# Refining an antibody against a cyanobacterial dihydroneopterin aldolase

## The starting complex

The starting design is an antibody Fv whose heavy chain (HC) and light chain (LC) sit against 7,8-dihydroneopterin aldolase, a folate-pathway enzyme, from Cyanophyceae. Every structure and outcome here is predicted, and none is measured.

Target sequence: MTSTTPDLDAIEISGIRCYGYTGYFPEEQVLGQWFEVDLTIWMDLSVTGSDDQLENTLNYADVVERVTNLLETSRFKTIEKLNAVVIEAVLAFDPVQKVHSRLVKVSPPIPRFEGSIAIAMTRTKGGPA

Starting design: VH: EVKLEESGGGLVQPGGSMKLSCAASGFTFSDDLMNWVRQSPEKGLEWVAEILNKALNYAIYYAESVKERFTILRDDSKSSVYLQMNSLRAEDTGIYYCSRMYYVGGFVAGFGMPVWGAGTTVTVSS VL: DIQMTQSPTSLSASVGETVTITCRTSENRLYKLTWYQQKQGKSPQVLVYNAIKLKDGVPSRFSGSGSGTQYSLKINSLQPEDFGTYYCQHYNSKTITFGGGTKLEIK

Computed backbone of the complex, before any changes:
Amino acid sequence: MTSTTPDLDAIEISGIRCYGYTGYFPEEQVLGQWFEVDLTIWMDLSVTGSDDQLENTLNYADVVERVTNLLETSRFKTIEKLNAVVIEAVLAFDPVQKVHSRLVKVSPPIPRFEGSIAIAMTRTKGGPA
Amino acid sequence: EVKLEESGGGLVQPGGSMKLSCAASGFTFSDDLMNWVRQSPEKGLEWVAEILNKALNYAIYYAESVKERFTILRDDSKSSVYLQMNSLRAEDTGIYYCSRMYYVGGFVAGFGMPVWGAGTTVTVSS
Amino acid sequence: DIQMTQSPTSLSASVGETVTITCRTSENRLYKLTWYQQKQGKSPQVLVYNAIKLKDGVPSRFSGSGSGTQYSLKINSLQPEDFGTYYCQHYNSKTITFGGGTKLEIK
């Protein structure tokens, strides 16, 4: 009779670091820069935890490969758009119910700036509507 | 056709002063970030100073070794950058290059210096 | 300030050999690393920026790699025109720092 399980389990994938070409200016898209993505992926892990079968869980190697490809090949003007595309790609994996993605320009091409610029976004499959 | 041409080098006594000039042509000088870099046979390349553009409030940075002795200046109307060197020491001897770092649309292109002059030689000797 | 250590200081190699020059930094958050080639009697020329990106017109036998605190410039199939001195350079909020240089002599 447990009607609600408010706490979904999560897979955390940190440190997806890629050289990518998303940026507002044409020179930025030609020269590129380093990006990093950290993901939190919410899904039900109870089946895999009980039967120890790989086919019943998310293949996180495939997630990393898909996100890496998006970072390396995309040429959007904004990291907001890139991060939205990353999230949609991760949500497209069948068991995934919710994704948080933190996308970072690790060393933005800003004169004398030592920091980073990040965008963090969270989406639920089928509907934050 | 982008060119940087340094002048003003020569022989000077320790403790003396000298002013180097760098004239730019073939590009929009006022948009760029300008640098002085020196080279000695013993030490190789050593960054000396940078002056940013008008959009970045002409901010100025110096290597610690020259701070308070050297002054970098720019004159956008003359497409020129200058280096006033005071209290010169033997270790200031070298070839002095001016160089540019591209600034386009609010960012530096590649954080390197793609254009250098041919250099002007400064010799500080007793 | 960022410390930069470039090795080897000098290197002799034959045409056709592959050589690697390294640059080590004191801080591992930096990806603003540039490689230069300087031929004798000339000013430096950019080869690689952002550690890995070849400047347009640079032969593909040059490559940059690395991350964190260690960076490498590799020259495959060394050619006679590759002799000269190579420098790494790092840019940060306070300073611009060059490595000590690597003199490459072709036998």
């Amino acid at each position: 009779m447990t009607s609600t399980t408010p706490d979904l389990d999560a897979i955390e994938i940190s440190g997806i670091r890629c050289y990518g070409y998303t940026g507002y200016f044409p020179e930025e898209q030609v020269l590129g820069q380093w990006f990093e993505v950290d993901l939190t992926i919410w899904m039900d892990l109870s089946v895999t935890g009980s039967d120890d079968q790989l086919e019943n869980t998310l293949n996180y190697a495939d997630v990393v490969e898909r996100v890496t490809n998006l970072l390396e090949t995309s040429r959007f003007k904004t990291i907001e758009k890139l991060n939205a595309v990353v999230i949609e790609a991760v949500l497209a994996f069948d068991p995934v119910q919710k994704v948080h993605s933190r996308l970072v320009k690790v060393s933005p091409p800003i004169p004398r700036f030592e920091g980073s610029i990040a965008i963090a976004m969270t989406r639920t499959k089928g509907g934050p509507a | 056709e982008v060119k940087l041409e340094e002048s003003g080098g020569g022989l000077v006594q320790p403790g003396g002063s000298m002013k180097l000039s760098c004239a730019a042509s073939g590009f929009t000088f006022s948009d760029d970030l300008m640098n002085w870099v020196r080279q000695s046979p013993e030490k190789g390349l050593e960054w000396v100073a940078e002056i940013l553009n008008k959009a970045l409030n002409y901010a100025i940075y110096y290597a610690e070794s020259v701070k308070e002795r050297f002054t970098i200046l720019r004159d956008d109307s003359k497409s020129s950058v200058y280096l006033q060197m005071n209290s010169l020491r033997a270790e200031d001897t070298g070839i002095y290059y001016c160089s540019r770092m591209y600034y386009v649309g609010g960012f530096v292109a590649g954080f390197g210096m793609p254009v250098w002059g041919a250099g002007t030689t400064v010799t500080v000797s007793s | 300030d960022i410390q930069m250590t470039q090795s080897p200081t000098s290197l002799s190699a034959s045409v056709g050999e592959t050589v690697t020059i390294t640059c080590r930094t004191s801080e591992n958050r930096l990806y603003k690393l540039t490689w230069y080639q300087q031929k004798q009697g000339k000013s430096p020329q950019v080869l690689v920026y952002n550690a890995i990106k070849l400047k347009d017109g640079v032969p593909s036998r040059f490559s940059g790699s690395g991350s964190g605190t260690q960076y490498s410039l590799k020259i495959n199939s060394l050619q006679p025109e590759d002799f000269g001195t190579y420098y790494c350079q790092h840019y940060n909020s306070k300073t611009i720092t060059f490595g000590g240089g690597t003199k490459l002599e072709i036998k």

Numbering is sequential along each chain and follows no antibody scheme. Binder residues carry HC or LC, and unprefixed residues belong to the target.

Both chains meet a proline-rich target loop running from V106 to S116. The HC packs on P109 and P111, while its CDR-H3 also reaches F25 and the helical E27 and E28. R112 forms a salt bridge with HC E50 and hydrogen bonds with CDR-L3, and E114 pairs with LC R29. Beside the loop, CDR-L1 and CDR-L2 rest on the strand residues R17, Y19 and W34. This design is the first lead, and each round modifies the current lead and is compared with it.

## Around R112 and the loop prolines

Round 1 makes LC I52F/S93G. LC I52, in CDR-L2, packs on Y19 and W34, while LC S93, in CDR-L3, lies against R112 and E114 and hydrogen-bonds to both through its backbone. The binder bearing this pair is predicted to stick far less well than the current lead. No reliable pose emerges. Phenylalanine may crowd the target's aromatics, or glycine may loosen CDR-L3, but the effects cannot be separated.

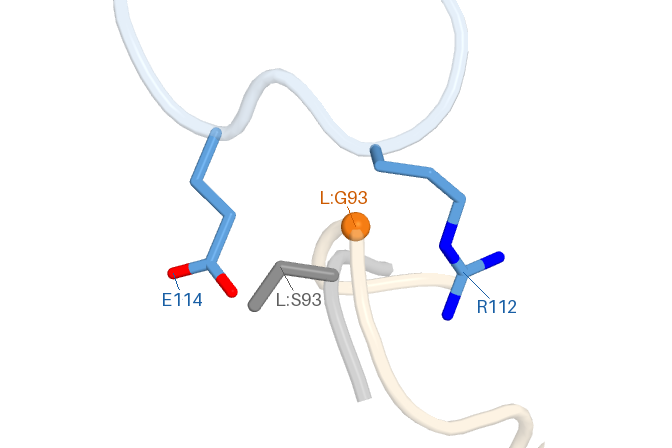
LC S93G beside R112 and E114, with the old side chain in gray, the new one in orange and target residues in blue. These views use one predicted model apiece and draw its polar contacts as dashes; some don't hold up in repeat predictions, and the text doesn't count them.

Round 2 tries HC E50Q, at the CDR-H2 glutamate that pairs with R112. Per the model, this substitution sharply lowers affinity, and the binder's placement becomes uncertain. Glutamine is nearly the same shape but neutral, which suggests that the negative charge is what counts opposite the arginine.

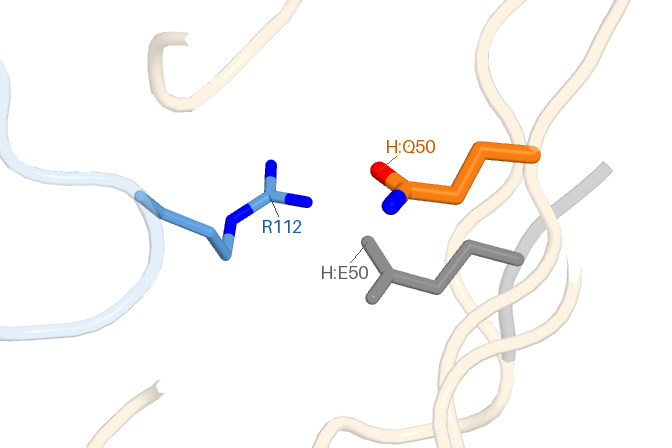
HC E50Q with the target's R112.

Round 3 tests HC E50Y/G106W, replacing the same glutamate and a CDR-H3 glycine that only grazes P109 and P111. This variant's computed binding is much weaker than the current lead's, with no dependable pose. Losing the salt bridge could be enough, as in round 2, so the tryptophan's own effect is unknown.

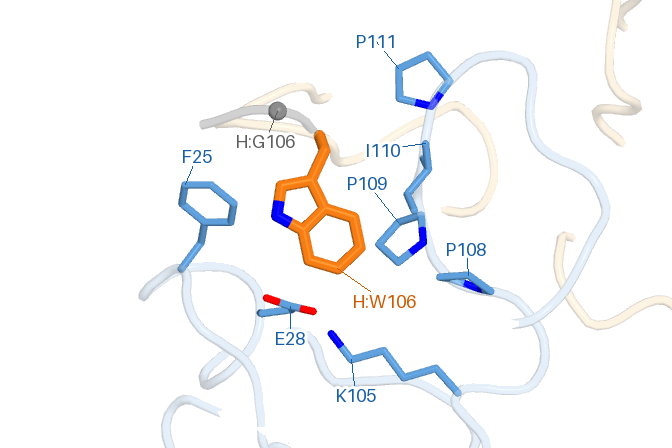
HC G106W near F25, E28 and the loop from P108 to P111.

Round 4 brings HC L56V/F111L. HC L56, in CDR-H2, packs on P111, and HC F111, in CDR-H3, on P109. With both substitutions included, the binder is expected to track the current lead closely. The valine makes no lasting contact, the leucine packs on L31 instead, and LC N50 loses its hydrogen bond to the G32 backbone. Smaller hydrophobic residues seem tolerable here, but the lead stays unchanged.

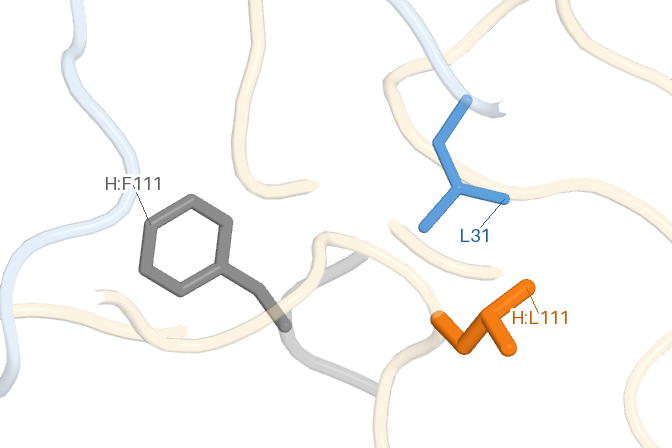
HC F111L with the target's L31, the old binder overlaid on the new pose.

Round 5 turns to CDR-L1 with LC R29N/K32D. LC R29 packs on E114 and forms a salt bridge with it, while LC K32 lies on S107 and hydrogen-bonds to the F113 backbone. Where these substitutions are made, predicted affinity drops. The model offers no trustworthy pose, but trading two positive charges for an amide and an acid plausibly suits neither E114 nor the loop's carbonyls.

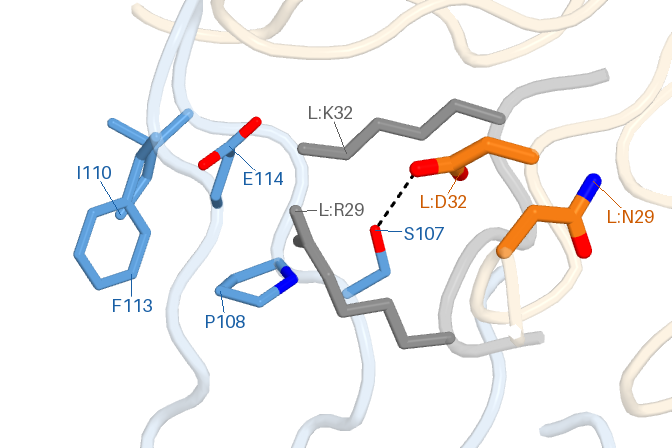
LC R29N/K32D near S107, P108, F113 and E114.

Round 6 makes HC F111K, replacing the ring that rests on P109. This substitution is expected to weaken binding, and the complex has no well-defined pose. Since leucine was tolerated in round 4, the likely trouble is a charge in a nonpolar spot, more than the missing ring.

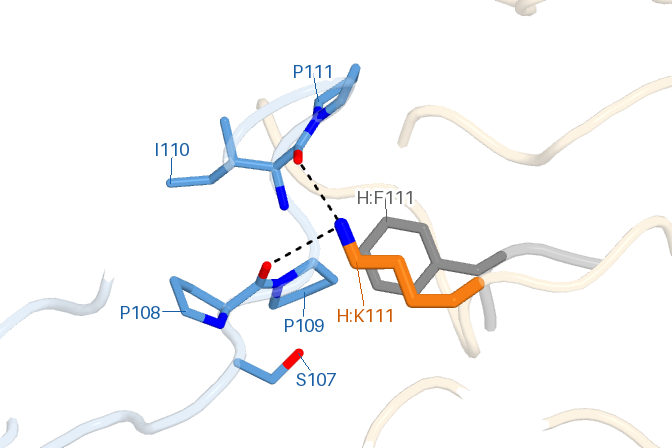
HC F111K beside the target loop from S107 to P111.

## The light chain along the loop and strands

Round 7 introduces LC L30N/N92G. LC L30, in CDR-L1, only brushes E114, and LC N92, in CDR-L3, makes little contact with R112 and E114. The binder bearing this pair is predicted to stick better, and it becomes the current lead. LC N30 packs on V106 and makes a backbone hydrogen bond to S107, and LC G92 makes one to R112, although LC Y91 gives up its bond to the R112 side chain. The new bonds use the binder's main chain, so the loops may simply settle closer. Neither substitution can claim the gain alone.

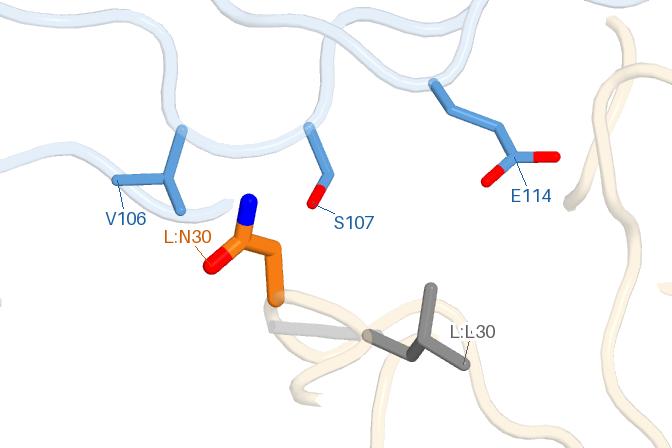
LC L30N with V106, S107 and E114.

Round 8 tries LC K32H/N50F. LC K32 still contacts S107 and the F113 backbone. LC N50, in CDR-L2, packs on Y19 and hydrogen-bonds to Y19, the G32 backbone and, through its own backbone, W34. Per the model, the pair lowers affinity, leaving no convincing pose. Histidine is shorter than lysine and mostly neutral, and phenylalanine cannot replace an amide's hydrogen bonds, so either could be responsible.

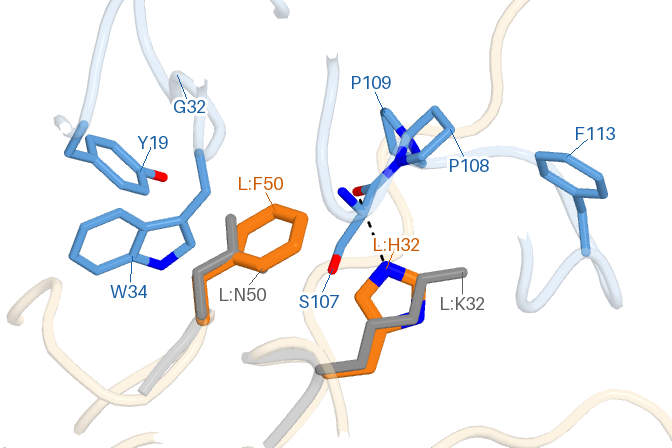
LC K32H/N50F near Y19, G32, W34, S107 and F113.

Round 9 tests LC Y91I. This CDR-L3 tyrosine packs on P111 and R112 and hydrogen-bonds to the R112 backbone. The variant's modelled binding is far weaker than the current lead's, and its placement is unresolved. Isoleucine probably lacks both the broad ring and the hydroxyl that fit this part of the loop.

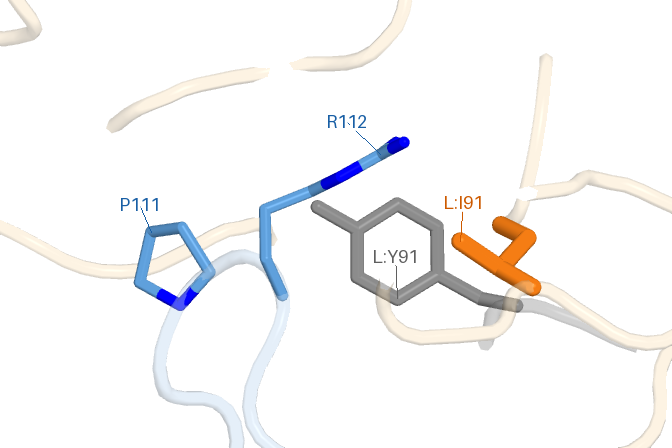
LC Y91I with P111 and R112.

## CDR-H3 and the neighboring light-chain loops

Round 10 makes HC G105Q/V108P in CDR-H3. HC G105 lightly touches F25, and HC V108 shares a backbone-to-backbone hydrogen bond with P109. With this pair included, the binder is expected to underperform the current lead. The glutamine just reaches E27, the proline packs on P109, I110 and P111, and LC K32 gains a bond to the P108 backbone. However, proline has no backbone NH to donate, and the bond to P109 is gone. That loss may outweigh the packing, though the glutamine could also contribute.

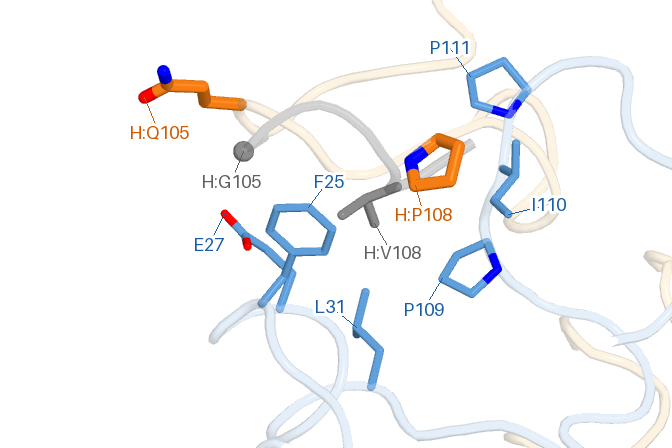
HC G105Q/V108P near F25, E27, P109, I110 and P111.

Round 11 combines LC K53N/Y91P. In the current lead, LC K53 of CDR-L2 packs on Y19 and hydrogen-bonds to Y21, while LC Y91 contacts P111 and R112. Where these substitutions are made, computed affinity falls steeply, and no pose is credible. Removing the tyrosine could explain this, as in round 9, which leaves the cost of the shorter asparagine unclear.

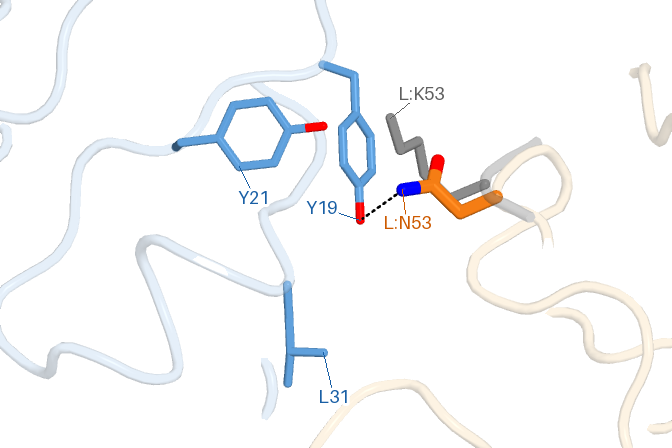
LC K53N with Y19, Y21 and L31.

Round 12 tries HC G105M alone, at the glycine that skims F25. It is expected to weaken binding. The methionine does pack on F25, so contacts do not explain the result. With glutamine also in a losing variant, CDR-H3 may depend on glycine's flexibility here.

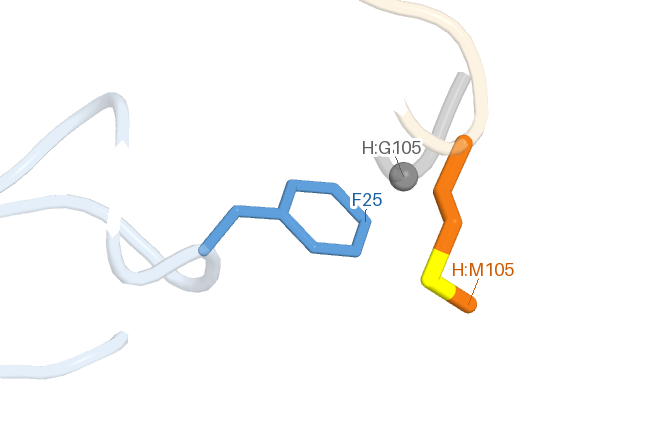
HC G105M with the target's F25.

Round 13 pairs HC F107Y with LC K32R. In the current lead, HC F107 of CDR-H3 packs on F25, and LC K32 contacts S107 and the F113 backbone. The binder bearing both is predicted to stick better, and it takes over as lead. HC Y107 packs on F25, E28, P109 and I110. LC R32 lies on S107 and E114 and hydrogen-bonds to the backbones of F113, E114 and G115. Arginine keeps the reach and charge that aspartate and histidine lacked, and its guanidinium can serve several carbonyls at once. The tyrosine's wider packing may matter as much.

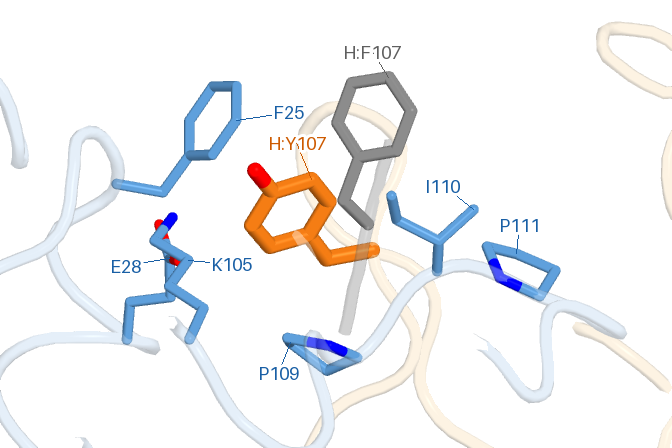
HC F107Y among F25, E28, P109, I110 and P111.

Round 14 makes LC N50D/I52L. LC N50 hydrogen-bonds to Y19, G32 and W34, and LC I52 packs on Y19 and W34. Per the model, the pair greatly lowers affinity. LC D50 keeps the bonds to Y19 and W34 but loses the one to the G32 backbone, LC L52 packs only on W34, and LC Y49 gains a bond to the L31 backbone. The G32 bond also vanished in round 4 at no clear cost, so an ill-placed charge or poorer packing on Y19 is the likelier cause.

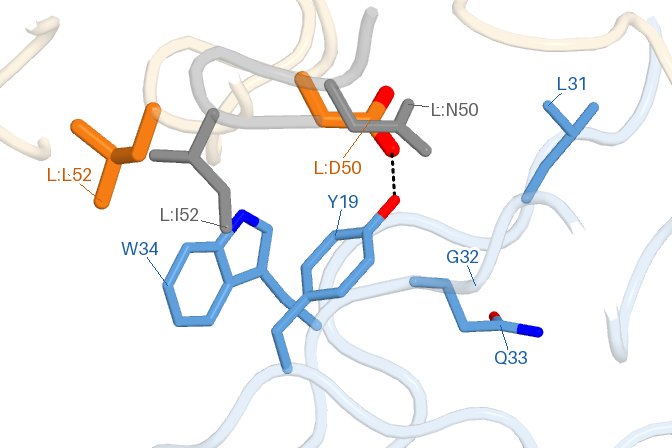
LC N50D/I52L near Y19, L31, G32 and W34.

Round 15 tests LC K53L/G92N. LC K53 packs on Y19 and bonds to Y21, while LC G92, here returned to its original asparagine, now only grazes R112 and E114. This variant's predicted binding is much weaker than the current lead's. The leucine packs on Y19 and L31 but cannot bond to Y21, the asparagine packs on E114, and HC F111 loses contact with S107. The missing Y21 bond, a less adaptable CDR-L3, or both may be to blame.

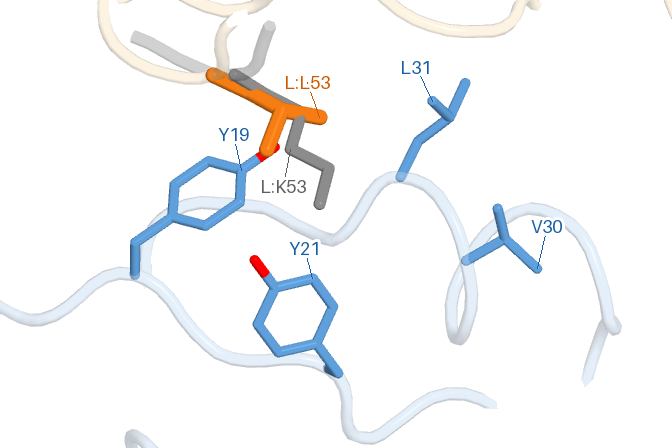
LC K53L with Y19, Y21, V30 and L31.

Round 16 tries HC V108L, at the valine that packs on P111 and shares a backbone hydrogen bond with P109. With this substitution included, the binder is expected to outbind the current lead, and it is kept. Leucine preserves the bond and packs on both P109 and P111. Unlike proline in round 10, it extends the nonpolar contact while retaining the backbone NH, which probably explains the gain.

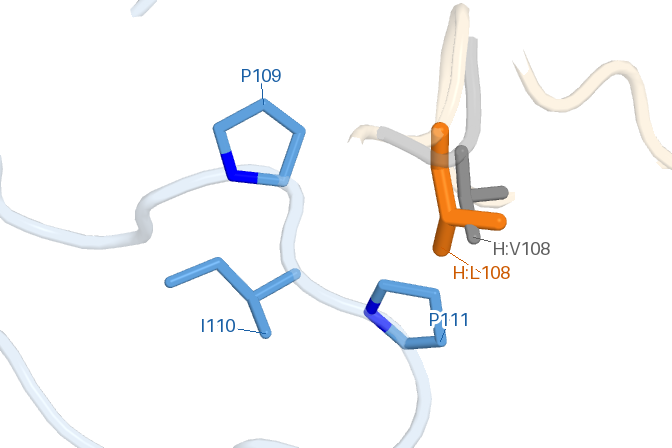
HC V108L with P109, I110 and P111.

## The resulting complex

The best design overall carries HC F107Y/V108L and LC L30N/K32R/N92G. It is predicted to bind far better than the starting design, although confidence in its modelled interface is only moderate.

Final design: VH: EVKLEESGGGLVQPGGSMKLSCAASGFTFSDDLMNWVRQSPEKGLEWVAEILNKALNYAIYYAESVKERFTILRDDSKSSVYLQMNSLRAEDTGIYYCSRMYYVGGYLAGFGMPVWGAGTTVTVSS VL: DIQMTQSPTSLSASVGETVTITCRTSENRNYRLTWYQQKQGKSPQVLVYNAIKLKDGVPSRFSGSGSGTQYSLKINSLQPEDFGTYYCQHYGSKTITFGGGTKLEIK

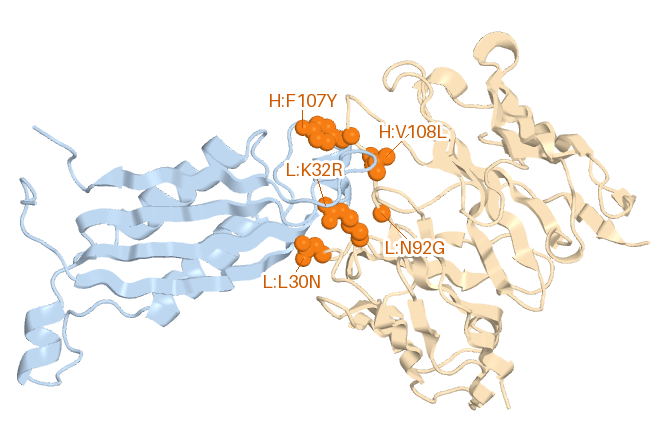
The whole final complex, with the target in pale blue, the binder in pale orange and side chains that differ from the start as orange spheres.

## What the predictions favor

The predictions favor a binder that grips the proline-rich loop by its side chains and its backbone. Single substitutions give the clearest evidence: an acid at HC 50 opposite R112, tyrosine at LC 91 against the same stretch, leucine at HC 108 over P109 and P111, a nonpolar residue at HC 111, and glycine at HC 105.

Paired substitutions give more tentative support to tyrosine at HC 107, arginine at LC 32 facing the backbone from F113 to G115, and a positive charge at LC 29 near E114. The same holds for asparagine at LC 30, glycine at LC 92 and serine at LC 93. On the face formed by Y19, Y21 and W34, the predictions favor keeping LC N50, I52 and K53, since every variant that alters them is computed to bind less well.

They disfavor neutralizing the partner of R112, placing a charge against the prolines, and putting acids at LC 32 or LC 50. They also warn against gaining packing at the expense of a backbone hydrogen bond or a loop glycine's freedom.